# Side-chain preferences of a minibinder against an Aeromonas DUF3077 protein

The target is a DUF3077 domain-containing protein from Aeromonas, and the sequence used here may be a single domain of it. The binder is a helical miniprotein of 94 residues.

Target sequence: MPKNMDQIAELAQESSSPSFMMPVVSALCAHITYVDPSALQNGAIGTISCERAMATLLRDLKMTCDELGIDFLRMVETAKHGDATAPSPSSLH

Starting design: MSEAERRFIALARDDLGFPEEDIRALESIDIEKQPGGAYALFLVQMVEKTRRELAEAEAAGADEERIEELRRKIRNLKRLVRKEARKVLADAEQ

Folding the sequences together gives this model.
Amino acid sequence: MPKNMDQIAELAQESSSPSFMMPVVSALCAHITYVDPSALQNGAIGTISCERAMATLLRDLKMTCDELGIDFLRMVETAKHGDATAPSPSSLH
Amino acid sequence: MSEAERRFIALARDDLGFPEEDIRALESIDIEKQPGGAYALFLVQMVEKTRRELAEAEAAGADEERIEELRRKIRNLKRLVRKEARKVLADAEQ
Repeated sequence: MPKNMDQIAELAQESSSPSFMMPVVSALCAHITYVDPSALQNGAIGTISCERAMATLLRDLKMTCDELGIDFLRMVETAKHGDATAPSPSSLH
Repeated sequence: MSEAERRFIALARDDLGFPEEDIRALESIDIEKQPGGAYALFLVQMVEKTRRELAEAEAAGADEERIEELRRKIRNLKRLVRKEARKVLADAEQ
């Protein structure tokens, strides 16, 4: 099981991996760099725990949902029930 | 300019063969702040890490399959860096 950003990035470029993994790694890198700019500058992104990076992004997504009036837990339930494309934006209005 | 940005630009110039006008454009922007920029810089760090792994494997006398695996990873990573560098340049010109 990949633990660190280096490992998930290596996994994401394998031809057997889902194509969405590369954009996810890119989004995680951007968020890590925003939260801790020194990680990129010191070459440390690769050593950061994948779970920690994902949890940090989820925390900020939840806070963003709160600011926008979006029910974060309902969004999580939608994702858990198997439609990777999620309900259309019109269903969220 | 940060060390990460300097290394990215060096790879683009020396290994990827970007023309000098593109190199000057990259030097004039804050790459980290561009969409996908942090990922592009991270990919360069992965190229460097994999190059170190290749050098170690060669020094240790690793078999041909392992050497070719590492070379293939470097080629794939460089292809991704090229793609991301072009995105950074295109986004900066808007």

The site is mostly helical. It includes a largely nonpolar patch formed by target M5, A9, C29, I45 and G46, the acidic D6 and E10 with Q13 nearby, a stretch from M22 to T33, and the pair L40 and Q41. The binder meets it mainly with helix 3, assisted by helix 4, the N-terminus and a loop.

All structures and outcomes here come from a structural model, so they are plausible predictions that no measurement has verified. Each variant mutates the binder and is compared with the working design, the best so far, which is initially the starting design.

## 1. A4L, L41Y and F42N

Binder A4 grazes target L40, binder L41 rests against that same leucine, and binder F42 fills the patch of target M5, A9, C29, I45 and G46. The variant is computed to be strongly unfavorable, and the model cannot place it reliably. Exchanging an aromatic ring for a small polar amide probably leaves the patch poorly covered, although the other mutations may contribute.

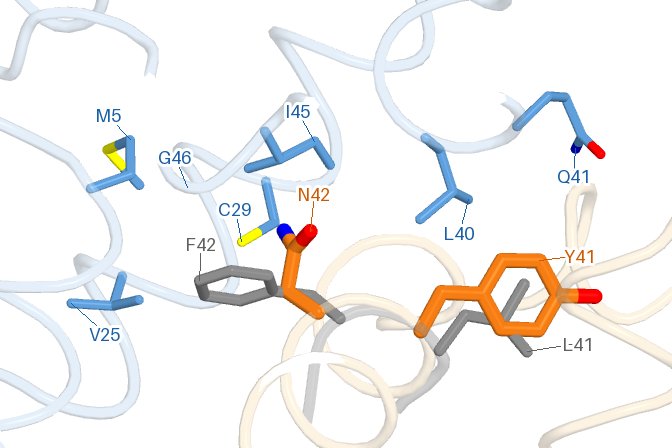
F42N and L41Y laid onto the earlier design's pose near target M5, C29, L40 and I45, with old side chains gray, new ones orange and target residues blue. Here and below, any dashes link polar atoms that lie close in one sampled model; only those that persist from model to model count as bonds in the text.

## 2. F42D and K49H

Binder F42 occupies the nonpolar patch, while binder K49 forms a salt bridge with target E10. Replacing both is computed to be highly unfavorable, leaving no dependable binding arrangement. Aspartate would be costly to bury, and histidine is shorter than lysine and mostly uncharged, so either mutation could be responsible.

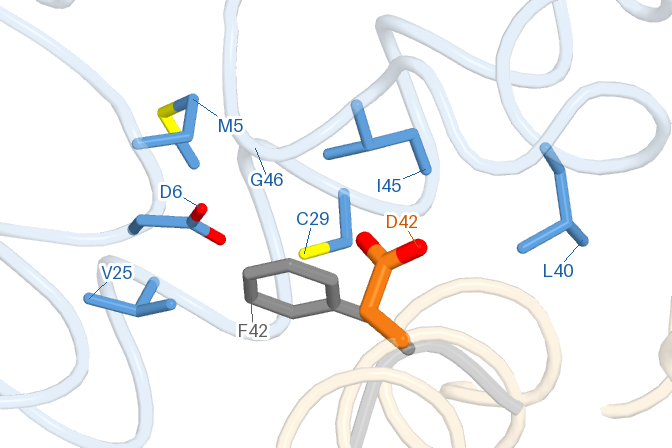
F42D laid onto the earlier design's pose, with target M5, D6, C29 and I45.

## 3. E32L and Y39Q

Binder E32 lies against target T33 and L40 and hydrogen-bonds to Q41. Binder Y39 covers target V25, S26 and C29. The pair of mutations is computed to be unfavorable, and the binder's position becomes uncertain. Leucine cannot make the hydrogen bond, but the loss of a broad ring over the target's helix may matter as much or more.

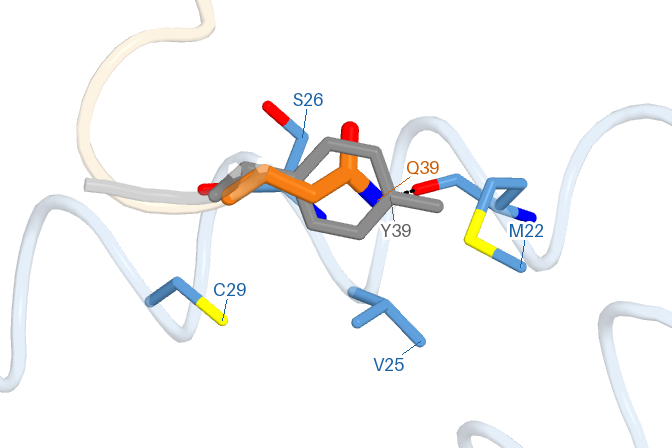
Y39Q beside target M22, V25, S26 and C29.

## 4. A4G, F42L and L80F

Binder A4 lightly touches target L40, binder F42 sits in the nonpolar patch, and binder L80 contacts target M22. The computed effect is unfavorable, with no trustworthy model of the complex. Leucine is hydrophobic but smaller than phenylalanine and differently shaped, which suggests that hydrophobicity alone may not satisfy the patch. A helix-weakening glycine or the extra bulk at binder position 80 could also be involved.

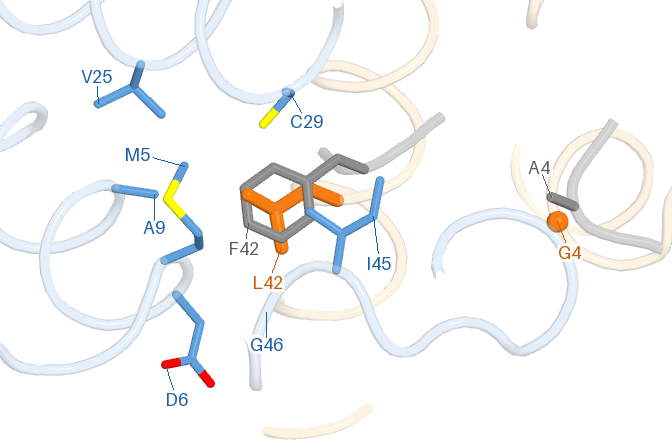
F42L and A4G, shown with target M5, A9, C29 and I45.

## 5. A38T, K49I and N76D

In the working design, A38 meets target T33, K49 pairs with target E10, and N76 just reaches target Q13. Together the mutations are computed to be very unfavorable, and no clear docking emerges. Losing the salt bridge while adding an acid near an acidic part of the target is a plausible cause, though the threonine's role cannot be separated.

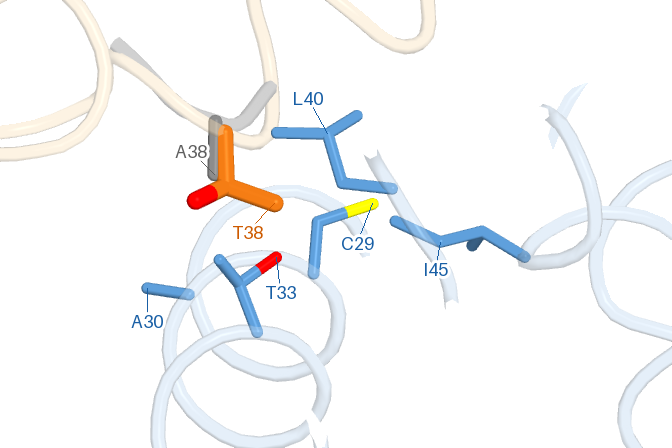
A38T laid onto the earlier design's pose, near target C29, A30, T33 and L40.

## 6. E3A and M46D

Binder E3 has only a marginal contact with target Q41, whereas binder M46 lies across target A9 and E10. This variant is computed to be markedly unfavorable and has no reliable placement. The aspartate is the likelier cause, since it shortens the side chain and would bring negative charge close to target D6 and E10.

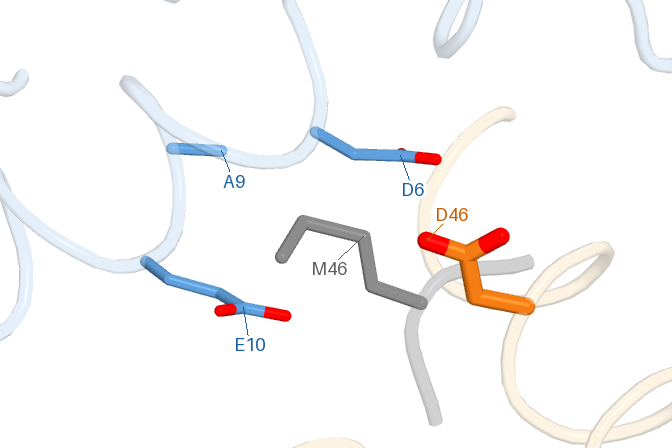
M46D near target D6, A9 and E10.

## 7. E32R, Y39F and M46L

Binder E32 contacts target T33, L40 and Q41, binder Y39 covers target V25, S26 and C29, and binder M46 meets target A9 and E10. The combination is computed to be about neutral and is not carried forward.

Binder F39 keeps the tyrosine's contacts and adds target M22, suggesting that the ring matters more than the hydroxyl. Binder R32 retains only target L40, and binder L46 shifts to target D6. Small gains and losses may cancel.

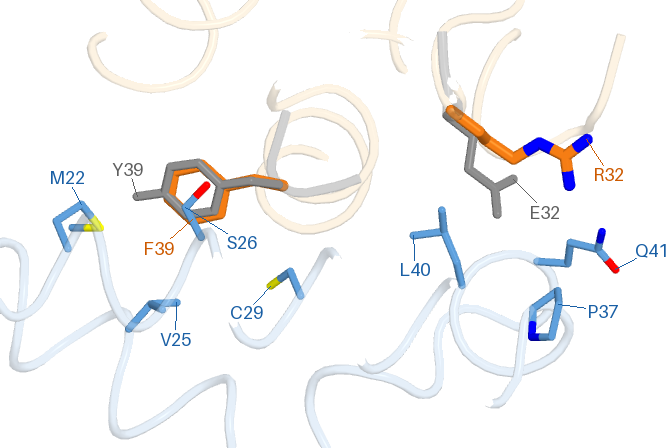
Y39F and E32R with target M22, V25, S26, C29, L40 and Q41.

## 8. E32R and K49E

Binder E32 hydrogen-bonds to target Q41 and leans on T33 and L40, and binder K49 bridges to target E10. Reversing both charges is computed to be unfavorable, and the model no longer settles on a complex. Because E32R is tolerated in variant 7, suspicion falls on K49E, which would turn attraction to target E10 into repulsion.

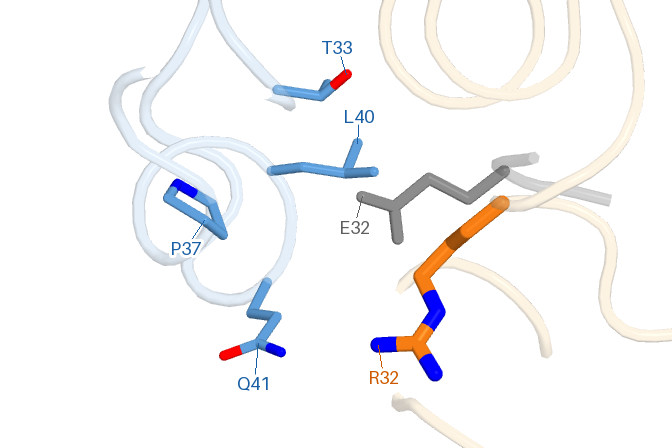
E32R near target T33, P37, L40 and Q41.

## 9. A4T and L41Y

Binder A4 and L41 both face target L40, the alanine only faintly. The computed outcome is essentially unchanged, so the starting design remains the working design. Binder Y41 still rests on target L40, and binder T4 brushes target L40 and Q41. This edge apparently has room for larger side chains, making L41Y an unlikely sole cause of the result in variant 1.

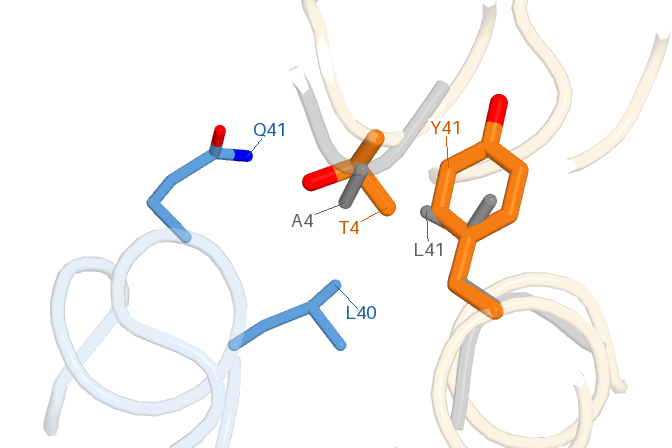
L41Y and A4T beside target L40 and Q41.

## 10. F42M and K49R

Binder F42 fills the nonpolar patch and binder K49 pairs with target E10. The two mutations are computed to be unfavorable, with no convincing bound arrangement, even though each keeps its residue's general chemistry. Flexible methionine may fill the patch less well than a rigid ring, or arginine may fit less well than lysine.

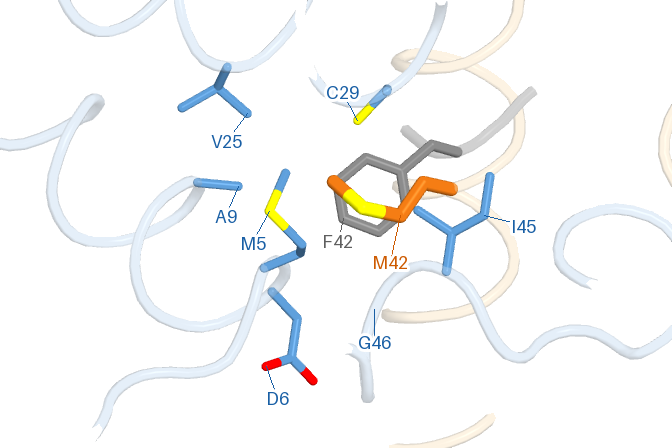
F42M among target M5, A9, V25, C29 and I45.

## 11. A38I, L41I and K73H

Binder A38 contacts target T33, binder L41 contacts target L40, and binder K73 skims target E10. The variant is computed to make little difference and is set aside.

Binder I38 reaches target C29, A30, T33 and L40, binder I41 stays on target L40, and binder H73 lies against target E10. However, binder E32 loses target T33 and binder Y39 loses target C29. The larger residue at position 38 may simply take over surface from its neighbors.

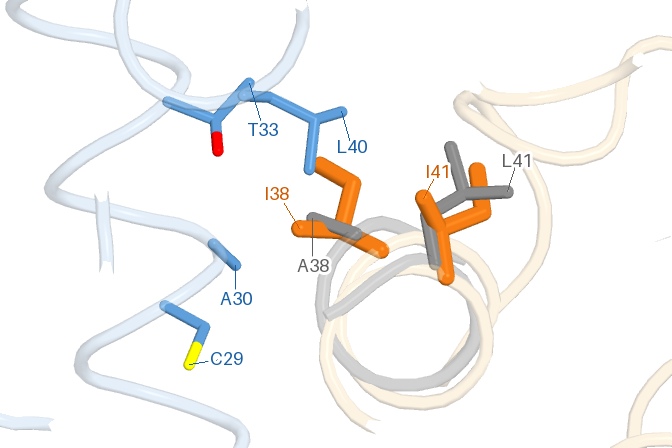
A38I and L41I with target C29, A30, T33 and L40.

## 12. A38P and M46R

Binder A38 touches target T33, and binder M46 spans target A9 and E10. This pair is computed to be strongly favorable, and the variant becomes the working design.

Binder P38 nestles against target C29, A30 and T33. Proline offers a compact nonpolar ring and may also steady the early part of helix 3. Binder R46 keeps the methionine's contacts and adds a hydrogen bond to target Q13, while its positive charge probably suits the acidic surroundings. The share due to each mutation is unknown.

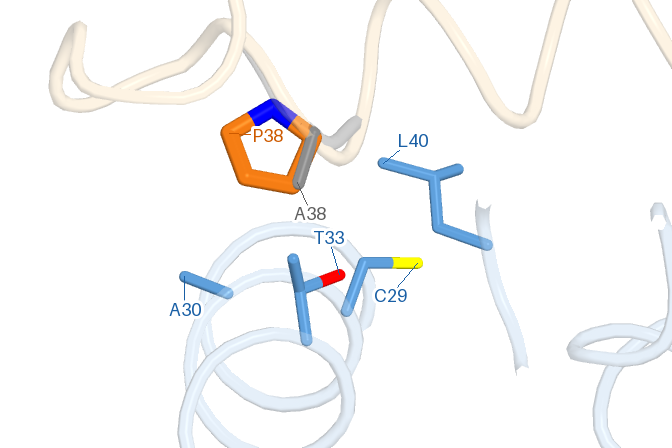
A38P beside target C29, A30, T33 and L40.

## 13. A4S, E32R and R46E

In the new working design, A4 grazes target L40, E32 rests on it, and R46 contacts target A9 and E10 and hydrogen-bonds to Q13. Here the computed effect is sharply unfavorable, and the binder cannot be positioned with confidence. As in variant 6, an acid at binder position 46 would face the target's acids, making repulsion the most likely explanation.

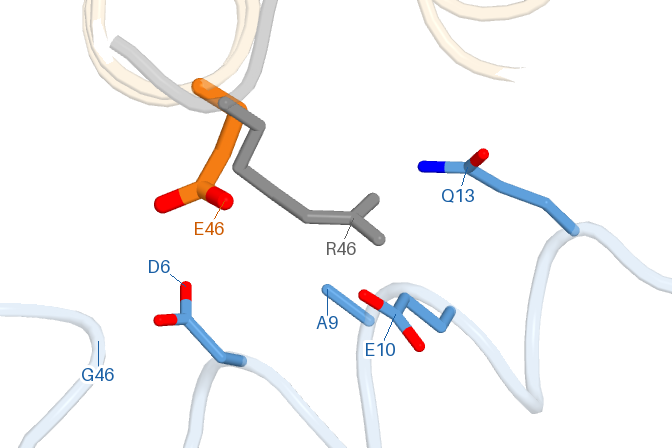
R46E near target D6, A9, E10 and Q13.

## 14. S2R, N76E and L80Q

Binder S2 now has no consistent target contact, binder N76 marginally reaches target Q13, and binder L80 lies against target Q13 and M22. The variant is computed to be favorable, and all three mutations are carried forward.

Binder R2 lies along target Q41, which also gains hydrogen bonds from the backbone of binder A4 and from binder E5. Binder E76 makes no lasting contact, and binder Q80 only brushes target Q13 and M22. Better engagement of the N-terminus is thus the likeliest source of the gain, though no mutation is isolated.

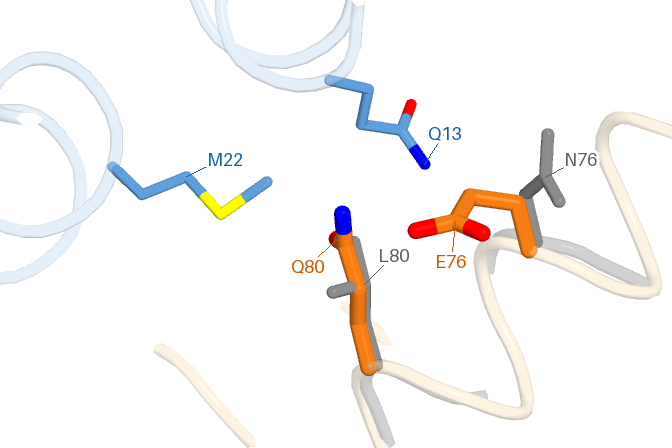
L80Q and N76E with target Q13 and M22.

## 15. E3Q, E5K and F42M

Binder E3 lightly contacts target Q41, binder E5 hydrogen-bonds to it, and binder F42 remains in the nonpolar patch. These mutations are computed to be heavily unfavorable, yielding no credible complex. Methionine at position 42 again accompanies a loss, this time with binder K49 intact, which points to a need for the ring. Disrupting the E5 hydrogen bond may add to the cost.

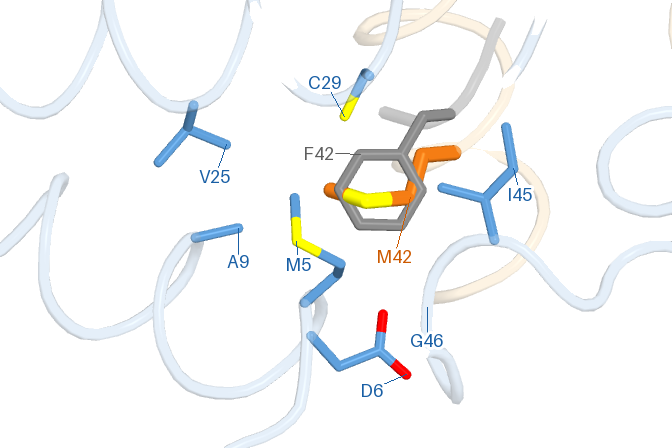
F42M with target M5, A9, C29, I45 and G46.

## 16. E32T and L77M

Binder E32 contacts target T33 and L40 and hydrogen-bonds to Q41, while binder L77 only just reaches target Q13. The result is computed to be favorable, and this variant becomes the working design.

Binder M77 sits more fully against target Q13, whereas binder T32 keeps only a faint contact with target L40. Binder R46 leaves target E10 and Q13 for D6, lying against it and hydrogen-bonding to its backbone. The longer methionine or this rearrangement may help, but the contacts do not clearly explain the gain.

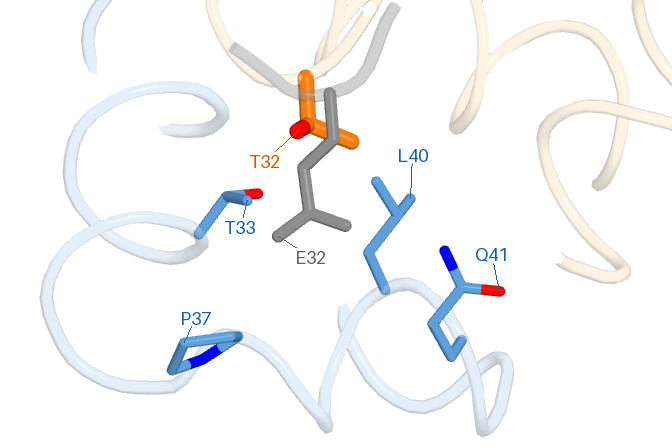
E32T near target T33, P37, L40 and Q41.

## 17. F42D and K49G

Binder F42 covers the nonpolar patch, and binder K49 now forms its salt bridge with target D6. The variant is computed to be strongly unfavorable, with no reliable bound structure. It removes both the ring and the positive charge, and glycine may also weaken helix 3.

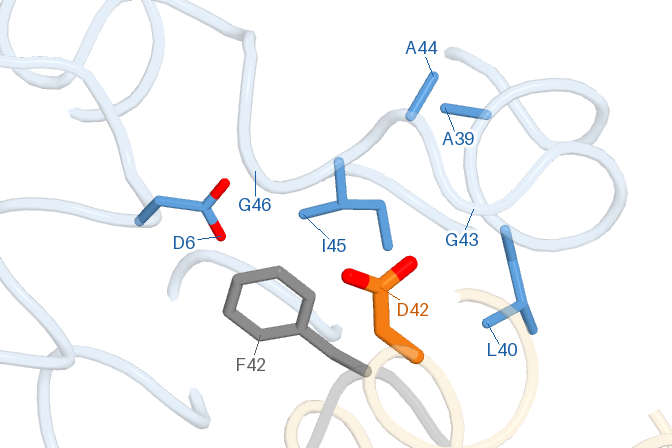
F42D with target D6, L40, G43, I45 and G46.

## What the target wants from a binder

The best design overall is variant 16, which carries S2R, E32T, A38P, M46R, N76E, L77M and L80Q. It is computed to be far more favorable than the starting design, and its predicted interface is confident.

Final design: MREAERRFIALARDDLGFPEEDIRALESIDITKQPGGPYALFLVQRVEKTRRELAEAEAAGADEERIEELRRKIREMKRQVRKEARKVLADAEQ

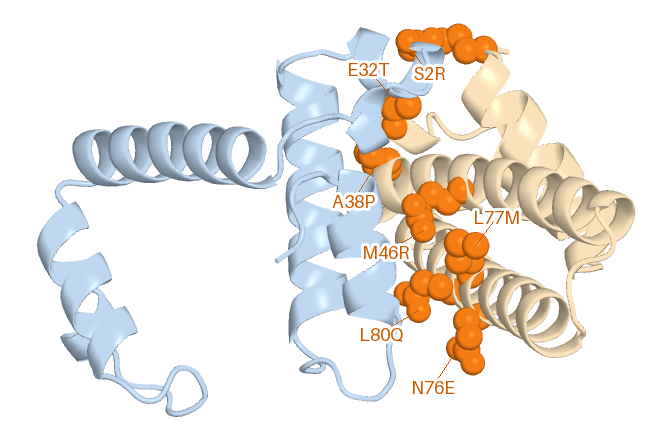
The whole final complex, with the target pale blue, the binder pale orange and side chains that differ from the start as orange spheres.

The predictions favor an interface carried by binder helix 3, with F42 in the patch of target M5, A9, C29, I45 and G46. Every variant replacing this phenylalanine is unfavorable, although it is never mutated alone. Beside it, they favor an aromatic ring at binder position 39 over target V25, S26 and C29, and a compact proline at position 38 against target C29, A30 and T33. Binder position 41 accepts leucine, isoleucine or tyrosine on target L40, whose backbone hydrogen-bonds to binder Q45.

Opposite the target's acids, the predictions favor long, positive side chains. In the final design, binder R46 and K49 form salt bridges with target D6, and binder K73 forms one with target E10. At the margins, binder R2, A4 and E5 gather around target Q41, binder M77 meets target Q13, and binder Q80 rests on target M22. The contacts of the original binder E32 appear dispensable.

The changes to avoid, on these predictions, are polar or non-aromatic residues at binder position 42, acids at positions 46 and 49, and probably any replacement of K49 or loss of the ring at position 39.